Tuning a nanobody against a plant COX assembly protein

The starting design is a 119-residue nanobody that lies across the helices of a COX assembly mitochondrial protein from flowering plants (Mesangiospermae). Every structure and binding effect described here is computed, and none has been measured.

Target sequence: MEEVGRDRTGCENLQRALSECHQRFGPGATRDAACRHLNRALAECLVSFVCPEESEAVRTLCGSGGTRLKRSQCQQAQLSLSVCISSHQPD

Starting nanobody: QVQLVESGGGLVQAGGSLRLSCAASGSISSFDVMGWYRQAPGKQRELVATINSGGLAAYADSVKGRFTISRDNAKNTVYLQMNSLKPEDTAVYYCRHVLFDRIGLRWYWGQGTQVTVSS

Here is the predicted structure of the unmutated complex.
Amino acid sequence: MEEVGRDRTGCENLQRALSECHQRFGPGATRDAACRHLNRALAECLVSFVCPEESEAVRTLCGSGGTRLKRSQCQQAQLSLSVCISSHQPD
Amino acid sequence: QVQLVESGGGLVQAGGSLRLSCAASGSISSFDVMGWYRQAPGKQRELVATINSGGLAAYADSVKGRFTISRDNAKNTVYLQMNSLKPEDTAVYYCRHVLFDRIGLRWYWGQGTQVTVSS
Repeated sequence: MEEVGRDRTGCENLQRALSECHQRFGPGATRDAACRHLNRALAECLVSFVCPEESEAVRTLCGSGGTRLKRSQCQQAQLSLSVCISSHQPD
Repeated sequence: QVQLVESGGGLVQAGGSLRLSCAASGSISSFDVMGWYRQAPGKQRELVATINSGGLAAYADSVKGRFTISRDNAKNTVYLQMNSLKPEDTAVYYCRHVLFDRIGLRWYWGQGTQVTVSS
């Protein structure tokens, strides 16, 4: 049973792509390496749906090179995202 | 299927230390946040600490400076070092993992381990 909300964000293309990638390889390190970029892309897409404000803050604040202020803001955004992800209650 | 098994709880006197462990069975998550929550009798479950895959940790204000979360990726295990324990730290401690699955993010709770701090 799919979790509520996953299909509303356009992540369906990534879910399909990852499934197709997994069909090309048997389980193991080769599959993990070949499909890693799709795993990461899908995880980022789904996290942006579950924790949209926190995900946007990370994208915005962690995308630039490192002034001290920007690194501090990025770190705080990452902490906020981690707390939001951990505290989410899908039931 | 992932199972989370906590250990390290018990009875300790105020000022003492305990180290909790939570081992996750199964494959390593490609996107995971690990953490600890606690629930005292008659109270709501509350966040204690979280740590992301890069090692960045967050703590509840009530435990900052006394508790340290860490992770061992080779063992797929998260730890909570609890120092300077107080009676108000008495609770059931639950580990919380967030794992990435092909169909979505997955959230898991452990069964809990009792920590009791006597005065």

Residues are numbered sequentially along each chain, without an antibody numbering scheme. The nanobody's CDR3 covers a largely hydrophobic patch around the target's L18, L42, A43, L46, V47, V50 and I85. CDR1 touches the same area, CDR2 rests on the target's Q75, Q78 and L79, and framework residues meet its V83, S86 and S87. Each trial mutates the nanobody and is compared with the working design, meaning the best so far.

We begin in CDR3, where R96 hydrogen-bonds to the backbone of the target's S86 and H88, F100 lies against its L18, N39, L42 and A43, and I103 makes a backbone hydrogen bond to its Q15. What happens if we go with R to Y at position 96, F to R at 100 and I to L at 103? Predicted binding gets much weaker, and no reliable pose emerges. A charge in the hydrophobic patch could be costly, though the three mutations can't be separated.

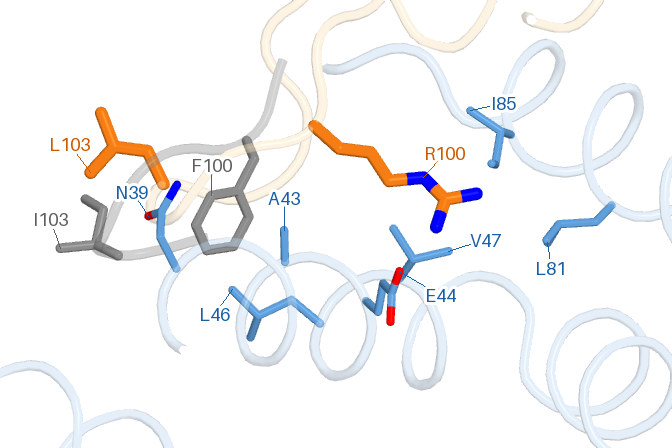
F to R at 100 and I to L at 103, with old side chains gray, new ones orange and target residues, including N39, A43 and L46, blue. Only one of the repeated predictions is pictured each time, with dashes for its possible hydrogen bonds; a bond that most other predictions lack is treated as absent in the text.

The nanobody's F31 touches the target's A43, V33 meets its S82 and I85, and L56 covers its Q75, Q78 and L79. How do F to P at position 31, V to M at 33 and L to N at 56 affect recognition? It is predicted to suffer badly, with no dependable placement on the target. Proline may distort CDR1, and asparagine gives up a greasy contact.

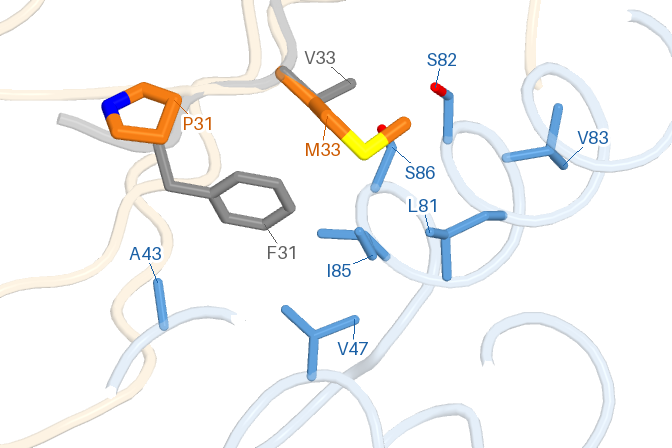
V to M at 33 and F to P at 31, overlaid on the earlier pose near target A43, S82 and I85.

In CDR2, N52 only grazes the target's S82, and A57 its L79. Do N to K at position 52 and A to T at 57 impair binding? Yes, severely in the prediction, which yields no trustworthy pose. Such faint contacts don't explain the loss.

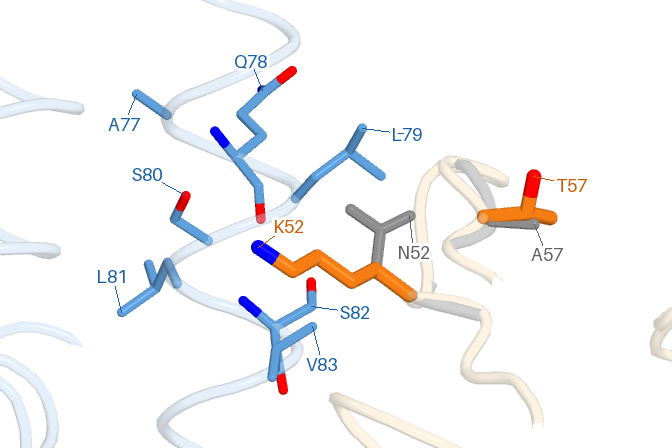
N to K at 52 and A to T at 57, overlaid on the earlier pose near target L79 and S82.

Next come S to A at position 30, R to K at 96 and R to E at 102. S30 brushes the target's N39, R96 holds its S86 and H88 backbone, and R102 leans on its L18 and S19. Is this variant stronger or weaker? Neither; it is predicted to bind about equally, and the starting design stays. K96 keeps the backbone bonds, while E102 keeps the packing and hydrogen-bonds to the target's Q15 and H22. Losses elsewhere, including the bond from Y37 to the target's S86, may offset the gains.

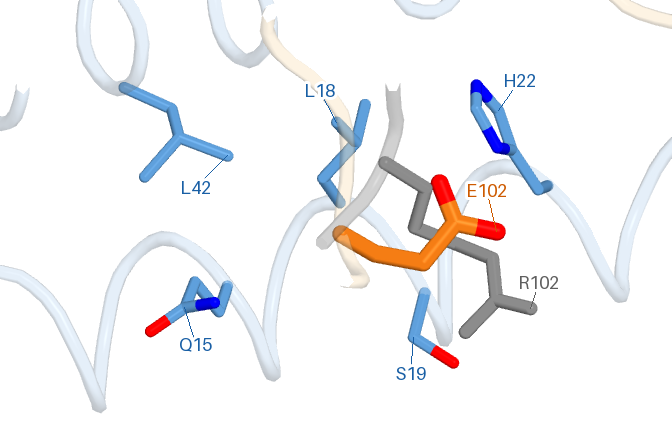
R to E at 102 beside target Q15, L18, S19 and H22.

The nanobody's T50 sits loosely by the target's S82, V83 and S86, between L56 on the L79 patch and R96 at the S86 backbone. With T to S at position 50, L to R at 56 and R to Y at 96, does binding drop? Yes, predicted binding drops steeply and the pose becomes uncertain. Both variants with Y96 have fared this way, so a bulky ring may fit poorly there, although each carries other mutations.

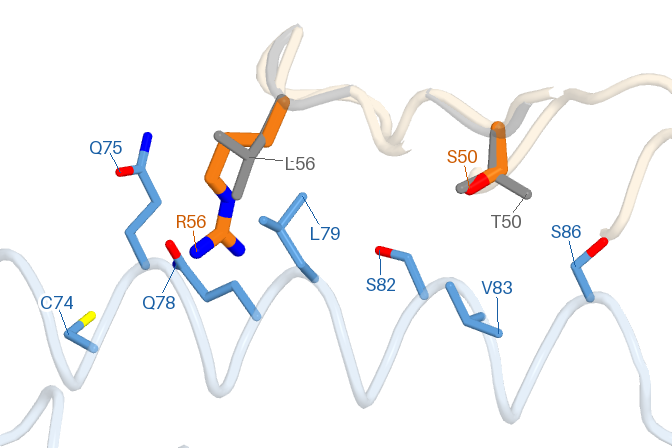
L to R at 56 and T to S at 50, overlaid on the earlier pose near target Q78, L79 and S82.

Neither I28 nor S53 steadily touches the target, while R96 bonds to its S86 and H88 backbone. What happens with I to S at position 28, S to L at 53 and R to Q at 96? Predicted binding improves greatly, and all three mutations enter the working design. Q96 nestles against the target's S86 and hydrogen-bonds to both its backbone and side chain. A compact, neutral amide plausibly suits that serine, but S28 and L53, though still out of contact, could help by shaping their loops.

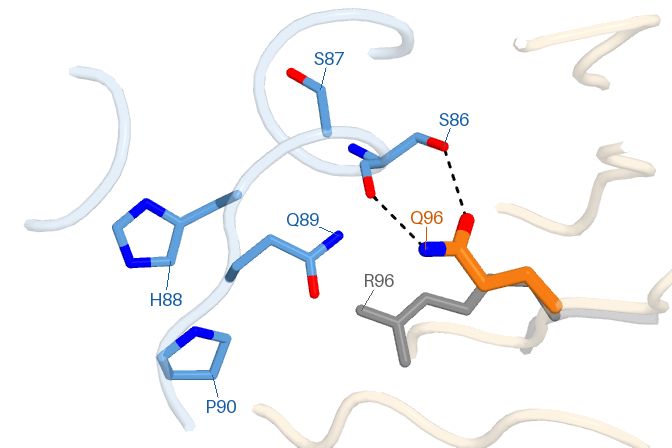
R to Q at 96 beside target S86, S87 and H88.

W107 lies against the target's V50, H88 and P90 and hydrogen-bonds to the backbone of its I85 and H88, whereas T50 makes only glancing contact. How do T to L at position 50 and W to L at 107 affect recognition? It is expected to suffer heavily, and no convincing pose is found. Leucine has neither tryptophan's broad face nor its ring NH, which makes position 107 a reasonable suspect.

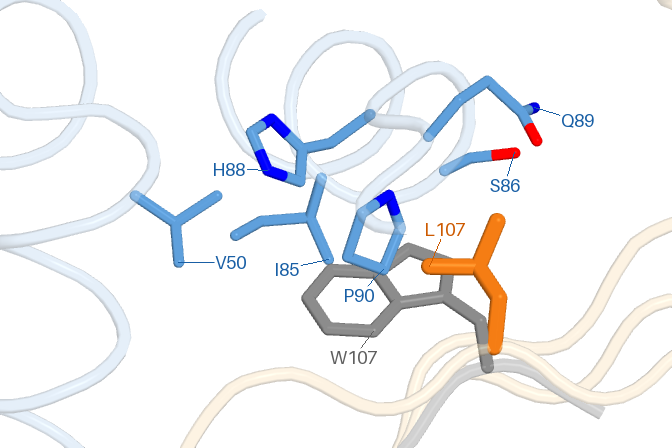
W to L at 107, overlaid on the earlier pose near target V50, I85 and H88.

In the working design, R102 touches the target's H22 and forms a salt bridge with its D32, close to its like-charged R31. L56 still covers the target's Q75, Q78 and L79. Do L to Y at position 56 and R to V at 102 impair binding? Yes, predicted binding is greatly impaired. The pose shifts, Y56 keeps only the target's Q78, and V102 settles by its Q15, L18 and S19. The nanobody's F31 also loses the target's V47 and I85, so poorer hydrophobic packing may be responsible.

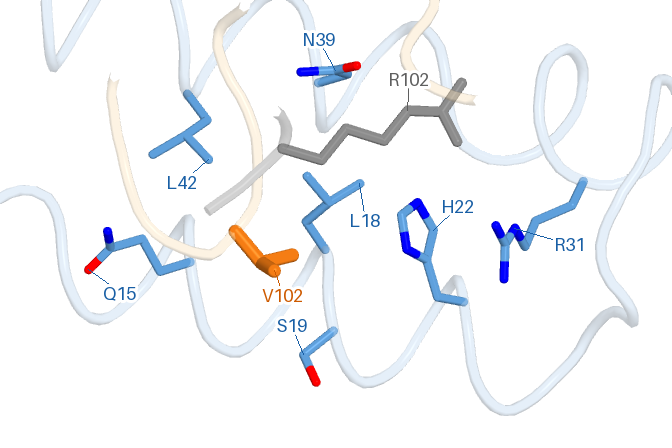
R to V at 102 beside target Q15, L18, S19 and H22.

Now take A to L at position 57, R to N at 102 and L to Y at 105. A57 skims the target's L79, R102 pairs with its D32, and L105 rests on its L46 and V47. Is the variant stronger or weaker? Much weaker by prediction, with no settled pose. Tyrosine may be too large and polar for leucine's spot, though the other mutations could contribute.

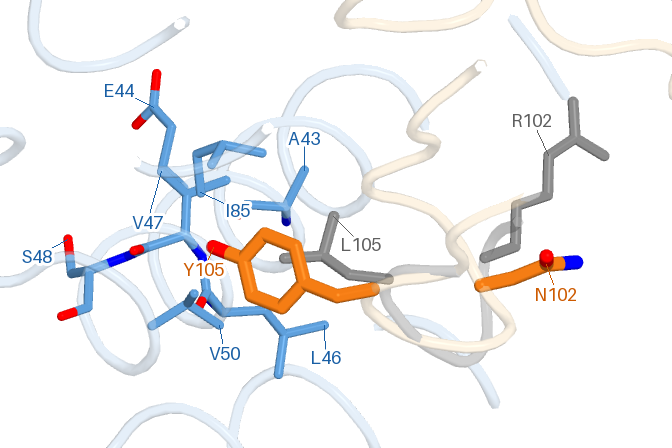
L to Y at 105 and R to N at 102, overlaid on the earlier pose near target L46, V47 and V50.

F100 now spans the target's N39, L42, A43 and L46, while T50 hovers by its S82, V83 and S86. With T to I at position 50 and F to S at 100, does binding drop? No, it holds steady in the prediction, and the working design is unchanged. S100 retains only the target's A43, but I50 packs against its S82 and V83. One mutation may compensate for the other, or the ring at 100 may matter less than its contacts suggest.

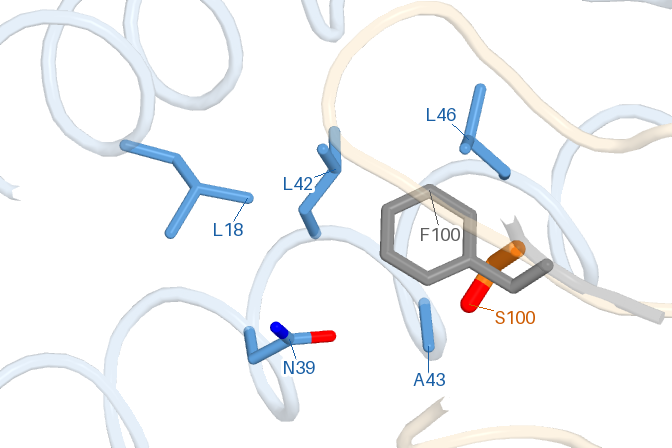
F to S at 100 beside target N39, L42, A43 and L46.

V33 touches the target's S82, F100 its L42 and A43 patch, and L105 its L46 and V47. What happens with V to I at position 33, F to W at 100 and L to V at 105? Computed binding gets far weaker. I33 adds the target's I85, W100 swings toward its V47 and I85, and V105 leaves L46 and V47 for V50. The nanobody's F31 loses V47 and I85, perhaps crowded out by the tryptophan.

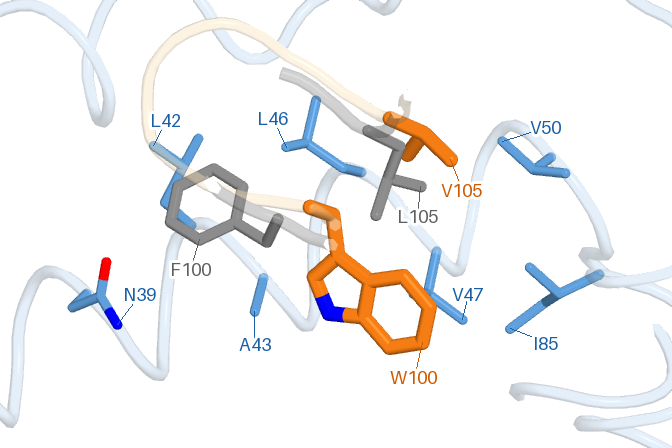
F to W at 100 and L to V at 105 near target A43, V47, V50 and I85.

How is recognition affected by T to S at position 50, just within reach of the target's S82, and L to I at 105, seated on its L46 and V47? It is predicted to suffer. The pose shifts, S50 hydrogen-bonds to the target's S82, and I105 slides to its V50, as valine did. The nanobody's F31 again loses V47 and I85. Side chains that branch next to the backbone seem unable to reproduce leucine's fit.

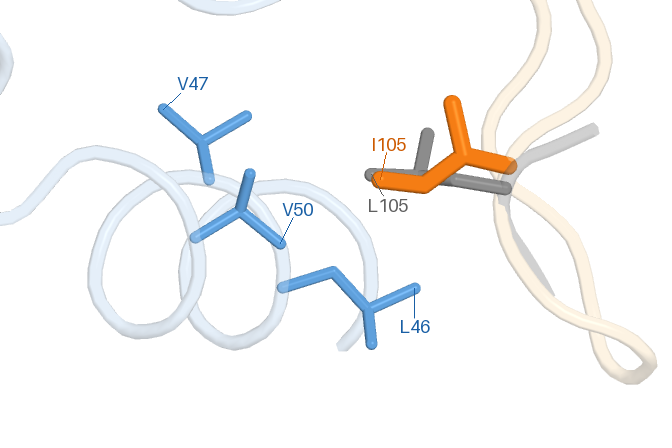
L to I at 105 beside target L46, V47 and V50.

S30 hydrogen-bonds to the target's N39, L56 lies on its Q75, Q78 and L79, and L105 on its L46 and V47. Do S to I at position 30, L to I at 56 and L to F at 105 impair binding? Yes, the predicted loss is large. I30 trades its hydrogen bond for packing on the target's N39 and R40, I56 loses Q78, and F105 adds I85. Q96 also loses a bond to the target's S86, suggesting that the added bulk disturbs neighbouring contacts.

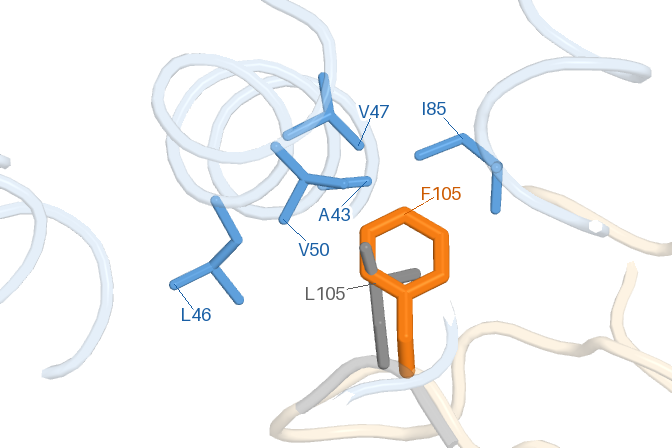
L to F at 105 beside target L46, V47 and I85.

I103 makes only fleeting contact with the target's Q15 and L46, and G104 with its L46. Do I to G at position 103 and G to M at 104 give a stronger binder or a weaker one? A stronger one is predicted, and both mutations are kept. G103 touches little, but M104 lies along the target's E3, V4, G5 and R6, and W107 gains E3. The long, flexible methionine probably gives the target's N-terminal tail a surface to rest on.

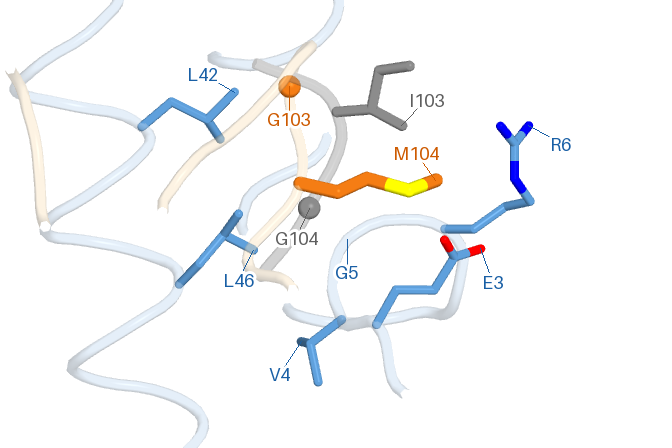
G to M at 104 and I to G at 103 near target E3, V4, G5 and R6.

F100 still covers the target's N39, L42, A43 and L46, R102 now has no steady partner, and G103 grazes the target's Q15, L42 and L46. With F to L at position 100, R to D at 102 and G to L at 103, does binding drop? No, predicted binding climbs, and all three join the working design. L100 keeps all but L46, and D102 makes no steady contact. L103 packs against the target's L18, S19 and L42, with a backbone hydrogen bond to its Q15. The two leucines may share this patch well, a sign that context matters, since L103 also appeared in the poorly ranked first trial.

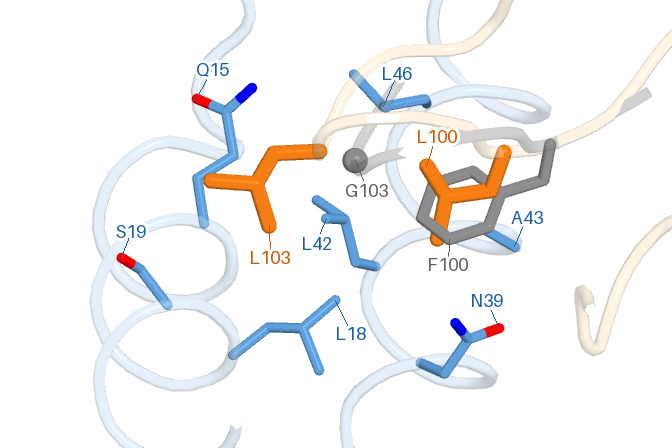
F to L at 100 and G to L at 103 near target Q15, L18, L42 and A43.

S30 now bonds to the target's N39 and touches its R40, T50 remains peripheral, and L105 pairs backbones with the target's V4 while resting on its L46 and V47. What happens with S to I at position 30, T to K at 50 and L to K at 105? Predicted binding weakens sharply, leaving no credible pose. Burying lysine against hydrophobic residues is one likely cost.

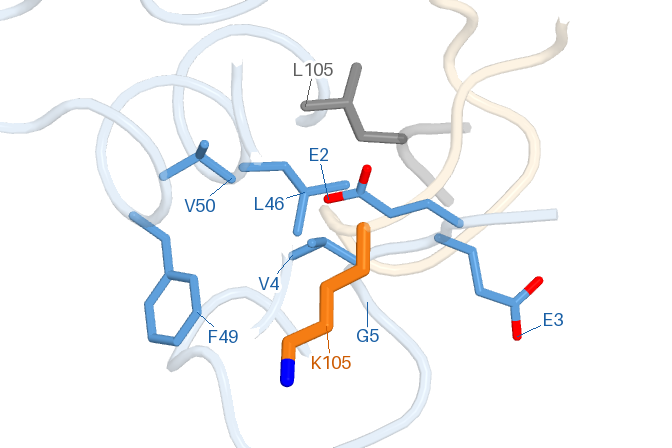
L to K at 105, overlaid on the earlier pose near target V4, L46 and V50.

L103 sits among the target's Q15, L18, S19 and L42, and Y108 touches its M1. How do L to I at position 103 and Y to E at 108 affect recognition? It looks essentially the same in the prediction, so neither is adopted. I103 preserves leucine's contacts, while E108 lets go of M1. Position 103 seems to accept either shape, and the M1 contact appears dispensable.

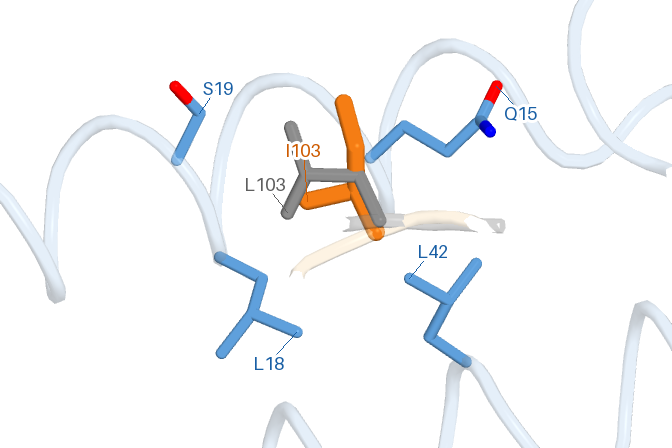
L to I at 103 beside target Q15, L18, S19 and L42.

L56 covers the target's Q75, Q78 and L79, A58 brushes its L79 and V83, and M104 supports its tail. Do L to G at position 56, A to G at 58 and M to A at 104 impair binding? Yes, binding is predicted to weaken. G56 loses steady contact, G58 only skims L79, and A104 keeps just the target's E3. A new salt bridge from D102 to the target's R6 apparently can't make up for the lost packing.

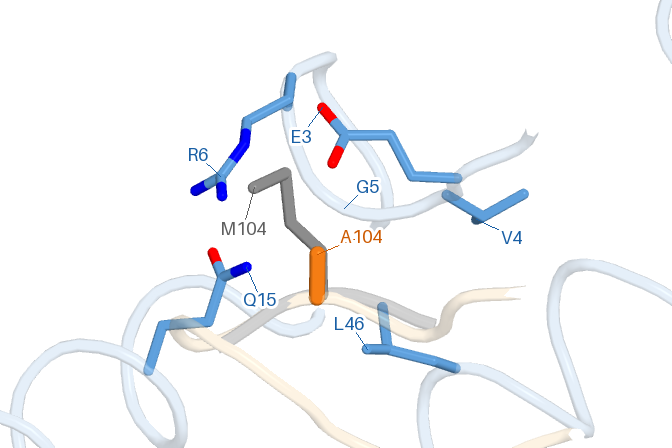
M to A at 104 near target E3, V4, G5 and R6.

The best design overall is the one from the fifteenth trial, with a confidently modelled interface and far better predicted binding than the start. It carries S28, L53, Q96, L100, D102, L103 and M104.

Final nanobody: QVQLVESGGGLVQAGGSLRLSCAASGSSSSFDVMGWYRQAPGKQRELVATINLGGLAAYADSVKGRFTISRDNAKNTVYLQMNSLKPEDTAVYYCQHVLLDDLMLRWYWGQGTQVTVSS

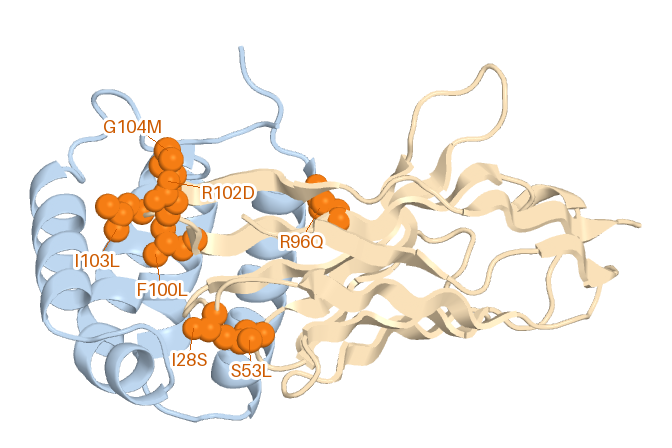
The final complex, with the target pale blue, the nanobody pale orange and side chains that differ from the start as orange spheres.

So what does this target want? Mutations came in groups, so any single position's role is an inference, but the predictions favor mid-sized hydrophobic side chains across CDR3. That means leucine at 100 against the target's L42 and A43, leucine or isoleucine at 103 by its L18, methionine at 104 along its tail, and leucine at 105 on its L46 and V47. Around these, they favor keeping the aromatic F31 and W107 near the target's I85, and leucine at 56 on its L79. The polar positions suit small or neutral partners, with serine at 30 for the target's N39 and glutamine at 96, alongside Y37, for its S86. Position 102 tolerates an acidic side chain.

The predictions argue against positive charges in the hydrophobic patch and against bulky additions such as tyrosine at 96, tryptophan at 100 or isoleucine at 30. Above all, they favor leaving the nanobody's L56 and L105 alone, since every variant that replaces either is predicted to bind less well.